Client: The target is [ribosomal protein bS18]-alanine N-acetyltransferase from Acetobacteraceae: MTLSPRPAGAQATLLAHIHARAFPPTHRWDAQAMQALLDMPGVCVVMAAGDAPGFIMARTLFDEAEILTFAVDPAWQRRGIGRDLLARCTRQVGEAGARTLFLEVAMDNVPAMGLYRANGFAQAGIRRHYYPDGMDACVMRRVI

The starting minibinder is: MSVKEEWVKRIDEALKQLPPVYQRAAARDLEKAKELVMNSDDPEEVAKYLIEIVKSFPNEEPFKELLDKYKKQFGLEYLN

Structure prediction before any mutation:
Amino acid sequence: MTLSPRPAGAQATLLAHIHARAFPPTHRWDAQAMQALLDMPGVCVVMAAGDAPGFIMARTLFDEAEILTFAVDPAWQRRGIGRDLLARCTRQVGEAGARTLFLEVAMDNVPAMGLYRANGFAQAGIRRHYYPDGMDACVMRRVI
Amino acid sequence: MSVKEEWVKRIDEALKQLPPVYQRAAARDLEKAKELVMNSDDPEEVAKYLIEIVKSFPNEEPFKELLDKYKKQFGLEYLN
């Protein structure tokens, strides 16, 4: 079974490049995976402003949305890019009809959890052994 | 194990058969489907949600099989 029969385009390639700088090899999605996600109904991508290398990808189905991945190049972190991306993503999925927004974050990713709590997210659950390396995920939820 | 709990298990099993990126993309969808299975008294509501999941992943046989079996058990084959 294959993810997608069509070749990855320029956007998918760019997203994969940014993702590879933000995530360790065991968590990376390649350009073909990015293209498959971009082709799904309800998927949107918010790019960082001013050519900064960062993005959020989210998917809306009915009145719920989920952040599928959220990457900012490490050399560009702590400049407010993540906060801006999160705010703009929240508006965009809300305009698409979402009333709640979910995400999963590694249980040991304290800086990301801090960012999400500061932006209205609260823990809604845990998914055991969610990541390829066996790490649990904290499920976080925000009302829009 | 109750009928509802058996369907929750079948939903989890279907998810595990997908490529990893689709497991990630469908995770919230299937959590909602499991919530509907456990909390709804209307199998038609559940089936309609599963139909939308199949539309989102049209080449994924585990979801098609899950939907078909659900429809058959609850007499919902007329739904599209």

Consultant: All structures and outcomes here are computed, with effects judged from interface scores rather than measured by experiment.

Client: The first candidate is A27L+Y49D+F57L. In the binder, Ala27 grazes the target's Arg127, Tyr49 rests on its Phe62, and Phe57 on its Met40. What happens?

Consultant: Predicted affinity is essentially unchanged, so the starting design remains the template, the best so far on which each candidate is built. Leu27 lies against the target's Arg127 and Tyr130, but Asp49 hardly reaches Phe62 and Leu57 loses Met40. Gains and losses may cancel.

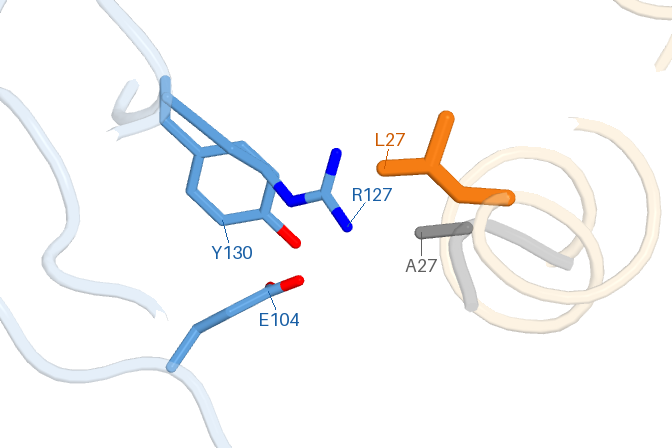
A27L is shown near Glu104, Arg127 and Tyr130, with the old side chain gray, the new one orange and target residues blue. Throughout, dashed lines are the polar contacts of just the one model drawn; the description keeps to bonds found in a majority of the models.

Client: What about R24K+A27S+S56D? Binder Arg24 forms salt bridges with the target's Glu66 and Glu104, packs against Trp29, Leu68 and Tyr130, and hydrogen-bonds to Tyr130 and the Ile67 and Leu68 backbone. Ser56 hydrogen-bonds to target Arg59, which Ala27, near Arg127, does not touch.

Consultant: Predicted affinity decreases, and the binder cannot be placed reliably. Lysine keeps the charge but lacks arginine's broad array of hydrogen-bond donors. That is a plausible cause, though the other substitutions may contribute.

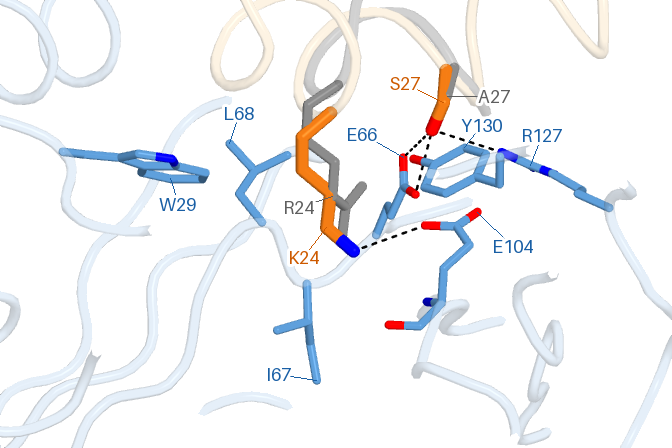
R24K and A27S are shown with target Trp29, Glu66, Leu68, Glu104 and Arg127.

Client: And P62G? Binder Pro62, in helix 4, has no lasting target contact.

Consultant: The score is about level, and the template stays. Gly62 is also out of contact, so this position seems to matter little.

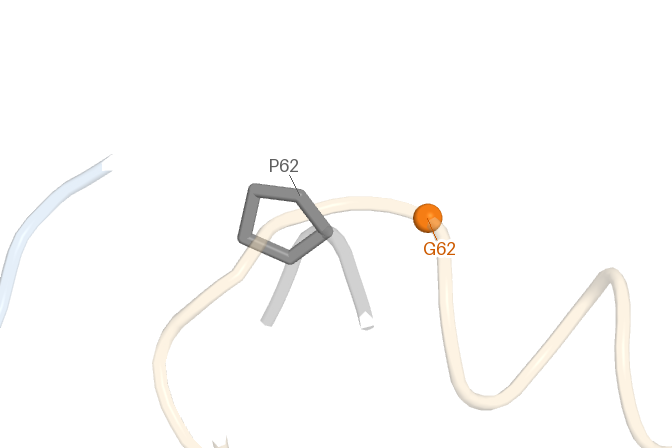
P62G is shown with the old binder overlaid on the new pose and no target residue nearby.

Client: How does V21K fare? Val21, on binder helix 2, nestles against the target's Trp29, Ala33 and Leu37.

Consultant: It is far inferior by the score, with no dependable pose. This hydrophobic patch suits a compact, nonpolar side chain, and lysine probably brings both excess length and a charge that is costly to bury.

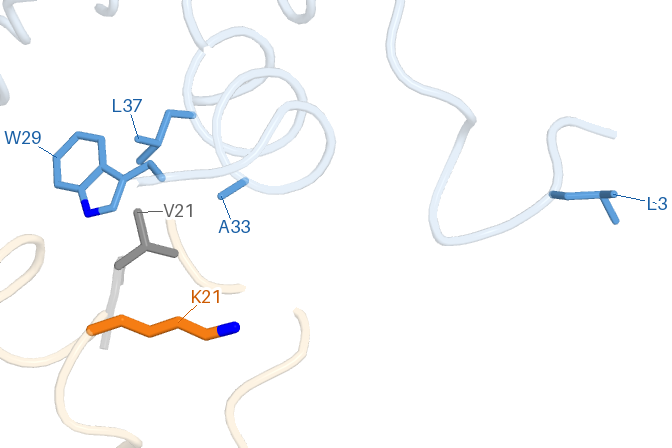
V21K is shown among target Leu3, Trp29, Ala33 and Leu37.

Client: Glu52 on binder helix 3 leans on the target's Phe62. What does E52F do?

Consultant: Predicted affinity decreases, and the placement becomes uncertain. Pairing aromatic rings sounds attractive, but a rigid ring may not fit where a flexible side chain does.

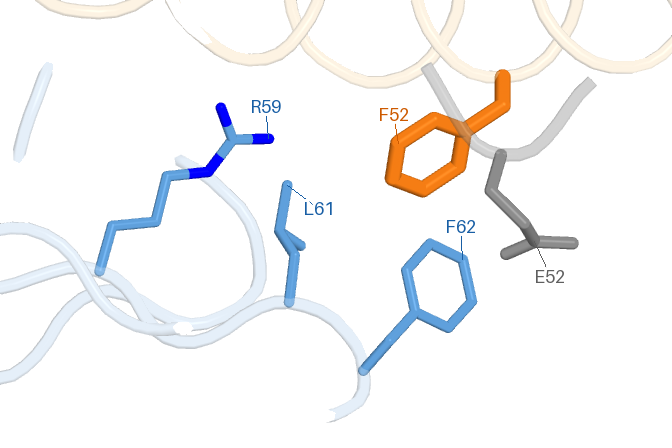
E52F is shown beside target Arg59, Leu61 and Phe62.

Client: Take Y22N+A27K+E52K. Binder Tyr22 contacts the target's Leu3, Ala36 and Met40 and hydrogen-bonds to the Leu3 backbone. Ala27 and Glu52 adjoin target Arg127 and Phe62, respectively.

Consultant: There is a large decrease in predicted affinity, and no trustworthy pose emerges. Asparagine likely covers the nonpolar surface poorly, and Lys27 could repel Arg127, but their effects cannot be separated.

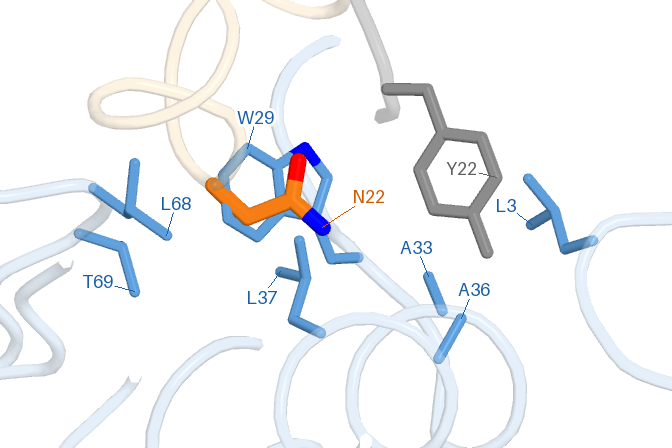
Y22N is overlaid on the template's pose near target Leu3, Ala36 and Leu37.

Client: What of K32F? Binder Lys32 makes a salt bridge to the target's Glu64.

Consultant: That candidate is inferior by the score and has no convincing placement. Phenylalanine cannot pair with a carboxylate, so the lost charge probably matters.

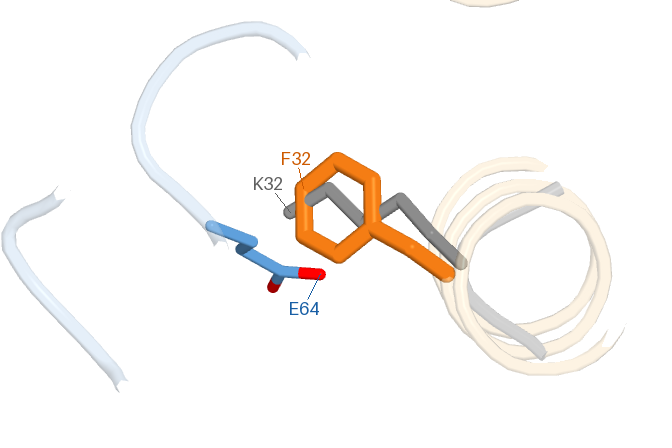
K32F is shown opposite target Glu64.

Client: Consider Y22F+K32R+E61P. This removes the binder hydroxyl near target Leu3, alters the partner of target Glu64, and replaces binder Glu61, which has no stable contact.

Consultant: Predicted affinity increases greatly, and this becomes the template. Phe22 sits on the target's Ala36 and Leu37, so the hydroxyl appears dispensable. Arg32 bridges to both Asp63 and Glu64, while Pro61 stays off the target. Arginine's wider reach across the acidic pair may help, although no substitution is tested alone.

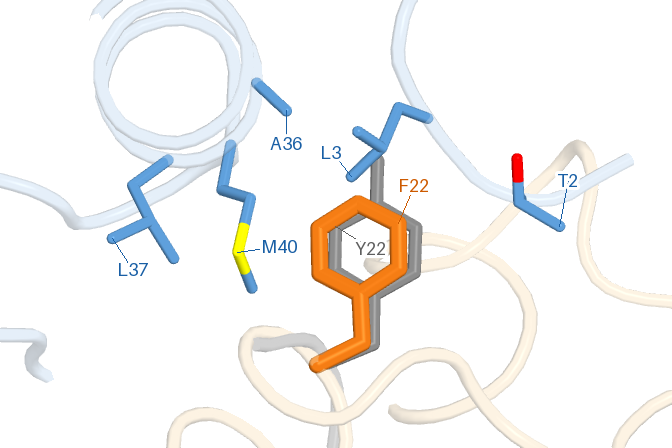
Y22F is shown with target Leu3, Ala36, Leu37 and Met40.

Client: What about L30R+I53V+N59D? Binder Leu30 and Asn59 lack steady contacts, and Ile53 just brushes the target's Leu61.

Consultant: This is superior by the score and takes over as the template. Val53 still brushes Leu61, Asp59 grazes target Pro5, and Arg30 sits near the like-charged Arg127, none of which explains the gain. Binder Ala25 and Arg28 acquire backbone hydrogen bonds with target Arg59 and Glu66, so helix 2 may be better seated.

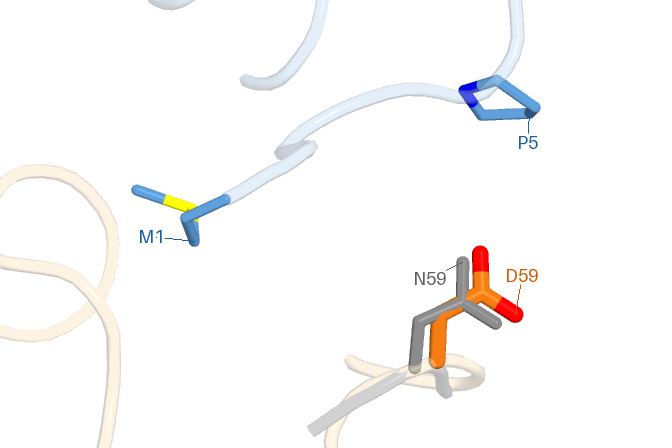
N59D is shown near target Met1 and Pro5.

Client: How about P19D+F22T+R28E? Binder Pro19 rests on the target's Met1 and Leu3, and Phe22 on Ala36, Leu37 and Met40. Arg28 pairs with target Glu64 and lies against Glu66 and Phe102.

Consultant: Predicted affinity decreases sharply, leaving no credible pose. Glu28 would face acidic neighbors, while Asp19 and Thr22 offer less hydrophobic surface. Any of these could be responsible.

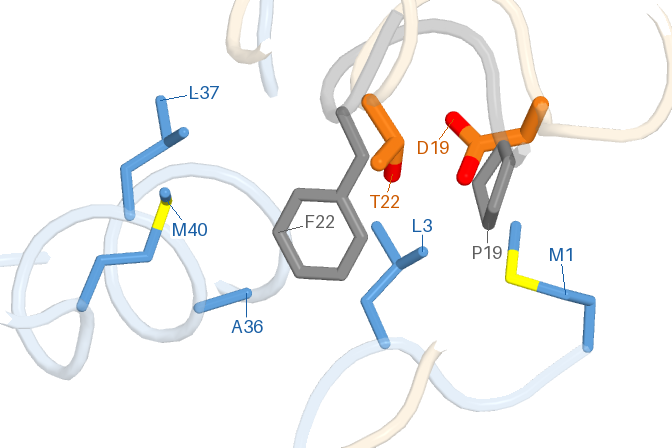
F22T and P19D are overlaid on the template's pose near target Met1, Leu3, Ala36, Leu37 and Met40.

Client: And P19V+R24M+D29N? Binder Pro19 touches target Met1 and Leu3, Arg24 bonds with Glu66 and the Ile67 backbone, and binder Asp29 forms a salt bridge with target Arg59.

Consultant: The candidate is inferior by the score. Val19 keeps proline's contacts, and Asn29 retains a hydrogen bond to Arg59 without the charge pairing. Met24 packs against target Trp29 and Tyr130 but makes none of arginine's polar bonds. Weaker electrostatic attraction is the likely cost.

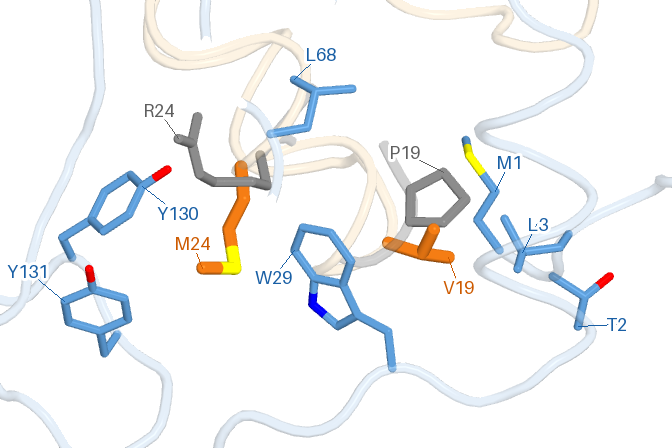
R24M and P19V are shown with target Met1, Leu3, Trp29, Leu68 and Tyr130.

Client: Binder Phe63, in helix 4, has no persistent contact with the target. What does F63L do?

Consultant: Predicted affinity increases, and Leu63 is carried into the template. It makes no steady contact either, so the interface offers no explanation. An effect on the binder's own packing is possible.

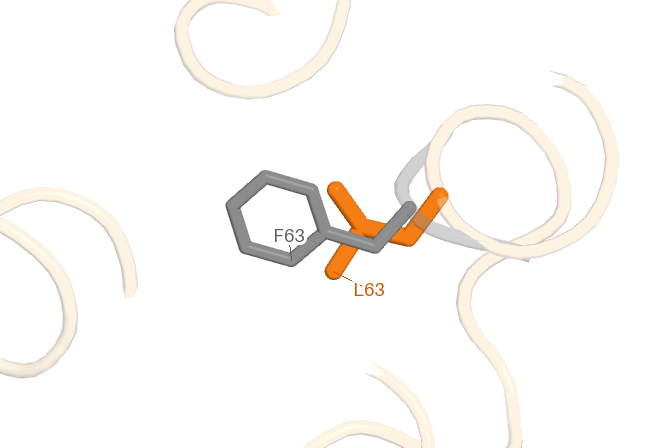
F63L is shown with no target residue close enough to draw.

Client: What about P43I? Pro43, in binder helix 3, is likewise off the interface.

Consultant: Predicted affinity holds about steady, and the template is kept. Ile43 also stays clear of the target.

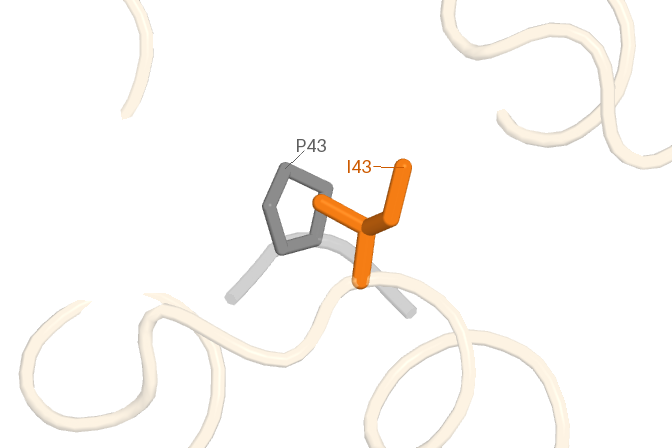
P43I is shown with no target residue in range.

Client: Take E31R+E52K+E60R. Binder Glu31 lightly touches the target's Arg127, Glu52 rests on Phe62, and Glu60 skims Met1 and Thr2.

Consultant: By the score, it is far inferior. Arg31 gains a salt bridge to target Glu104 but sits close to Arg127. Lys52 still contacts Phe62, and Arg60 grazes Leu3. Local repulsion or the overall shift toward positive charge may outweigh the new bridge.

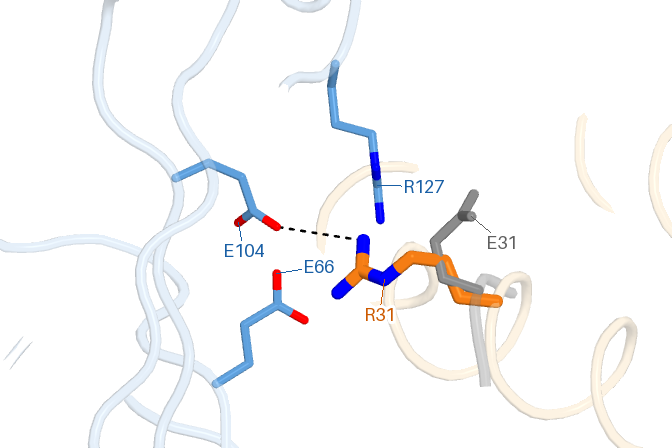
E31R is shown with target Glu66, Glu104 and Arg127.

Client: How does R24M+A27I+E60G fare? Binder Arg24 bridges to the target's Glu66 and Glu104, Ala27 only skirts those residues and Arg127, and Glu60 grazes Met1 and Thr2.

Consultant: Predicted affinity decreases. Met24 again contacts target Trp29 and Tyr130, Ile27 lies against Arg127 and Tyr130, and Gly60 loses contact. Added packing seems not to replace arginine's polar network. Every candidate lacking Arg24 is inferior, though each carries other substitutions too.

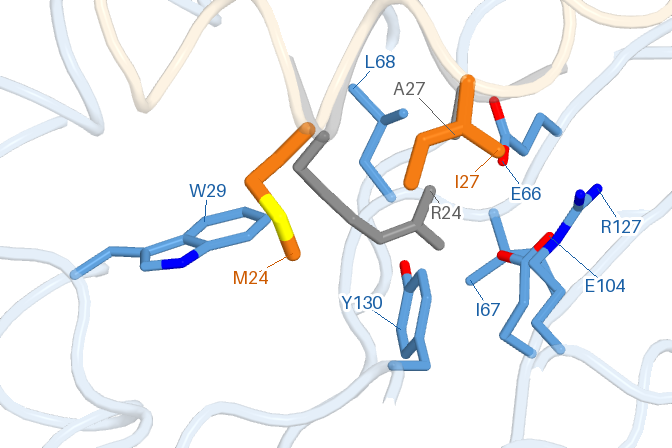
R24M and A27I are shown with target Trp29, Glu66, Glu104, Arg127 and Tyr130.

Client: And V3E+W7R+E44K? Val3 and Trp7 in binder helix 1 and Glu44 in helix 3 have no regular target contacts.

Consultant: The score shows no clear difference, so the template stands. The new residues remain off the interface, which probably explains the tolerance.

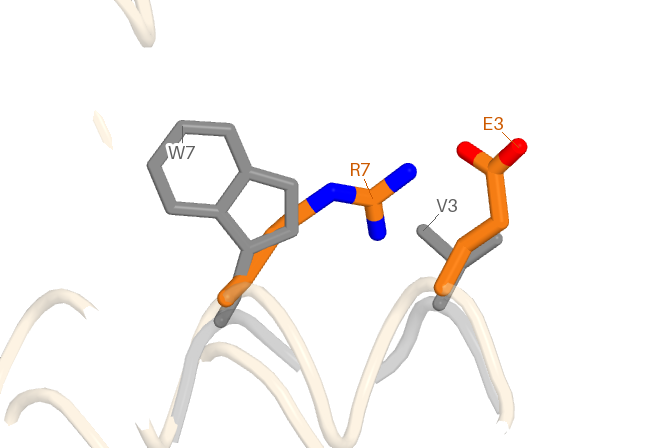
V3E and W7R are shown with no target residue nearby.

Client: What does R28F do? Binder Arg28 has a salt bridge to the target's Glu64 and a backbone hydrogen bond with Glu66, and it packs against Glu66 and Phe102.

Consultant: Predicted affinity decreases steeply. Phe28 preserves the packing but loses both polar bonds, and neighboring Arg24 loses its hold on target Glu66, Ile67 and Leu68. This lone substitution suggests that Arg28 both supplies charge and helps position Arg24.

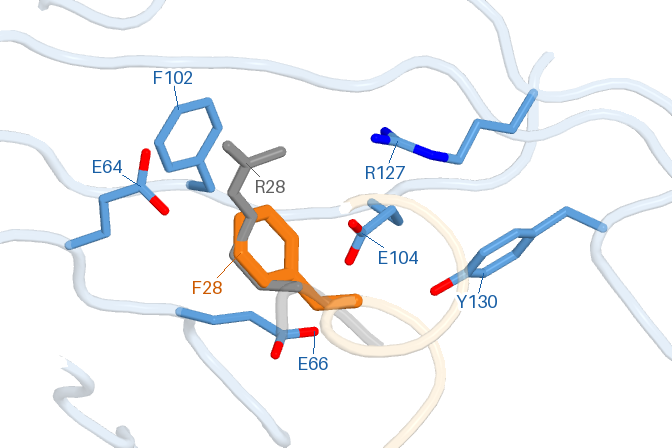
R28F is shown with target Glu64, Glu66, Phe102 and Glu104.

Client: Which design is best overall?

Consultant: The one carrying Y22F+L30R+K32R+I53V+N59D+E61P+F63L. It is far superior to the start by the score, and its interface is confidently predicted. Its sequence is: MSVKEEWVKRIDEALKQLPPVFQRAAARDRERAKELVMNSDDPEEVAKYLIEVVKSFPDEPPLKELLDKYKKQFGLEYLN

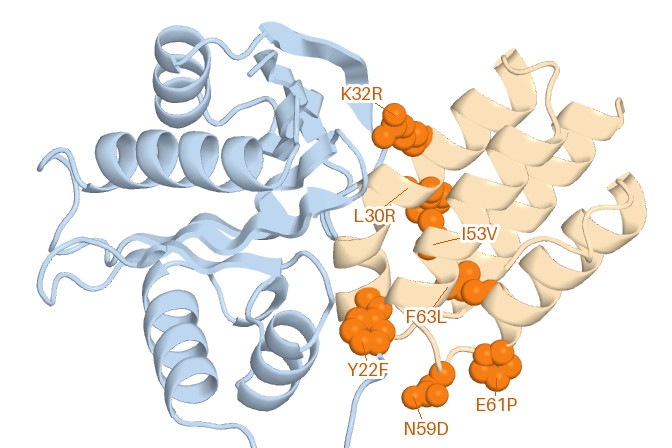
The final complex has the target in pale blue, the binder in pale orange, and side chains that differ from the start as orange spheres.

Client: So what does this target want from a binder?

Consultant: The predictions favor a helix 2 with a nonpolar end and a charged stretch. Compact Val21 fits the target's Leu3, Trp29, Ala33 and Leu37, aromatic Phe22 covers Ala36 and Met40, and Ala25 rests against Met40 and Leu68. Arginines at binder positions 24, 28 and 32 engage the target's acidic Asp63, Glu64, Glu66 and Glu104, with Arg24 also bonding to the Ile67 backbone.

Around that core, binder Asp29 and Ser56 offer polar partners to target Arg59, Tyr49 and Glu52 contact Phe62, and Phe57 contacts Met40. Positions off the interface are mostly tolerant, although Leu63 is favored.

The predictions disfavor lysine at 21 and phenylalanine at 28, 32 or 52. With less certainty, since those substitutions come in groups, they also disfavor small polar residues at 22, replacing Arg24, and turning Glu31, Glu52 and Glu60 positive together. Above all, they favor keeping the binder's charged partners for the target's acidic residues, where hydrophobic packing appears to be a poor replacement.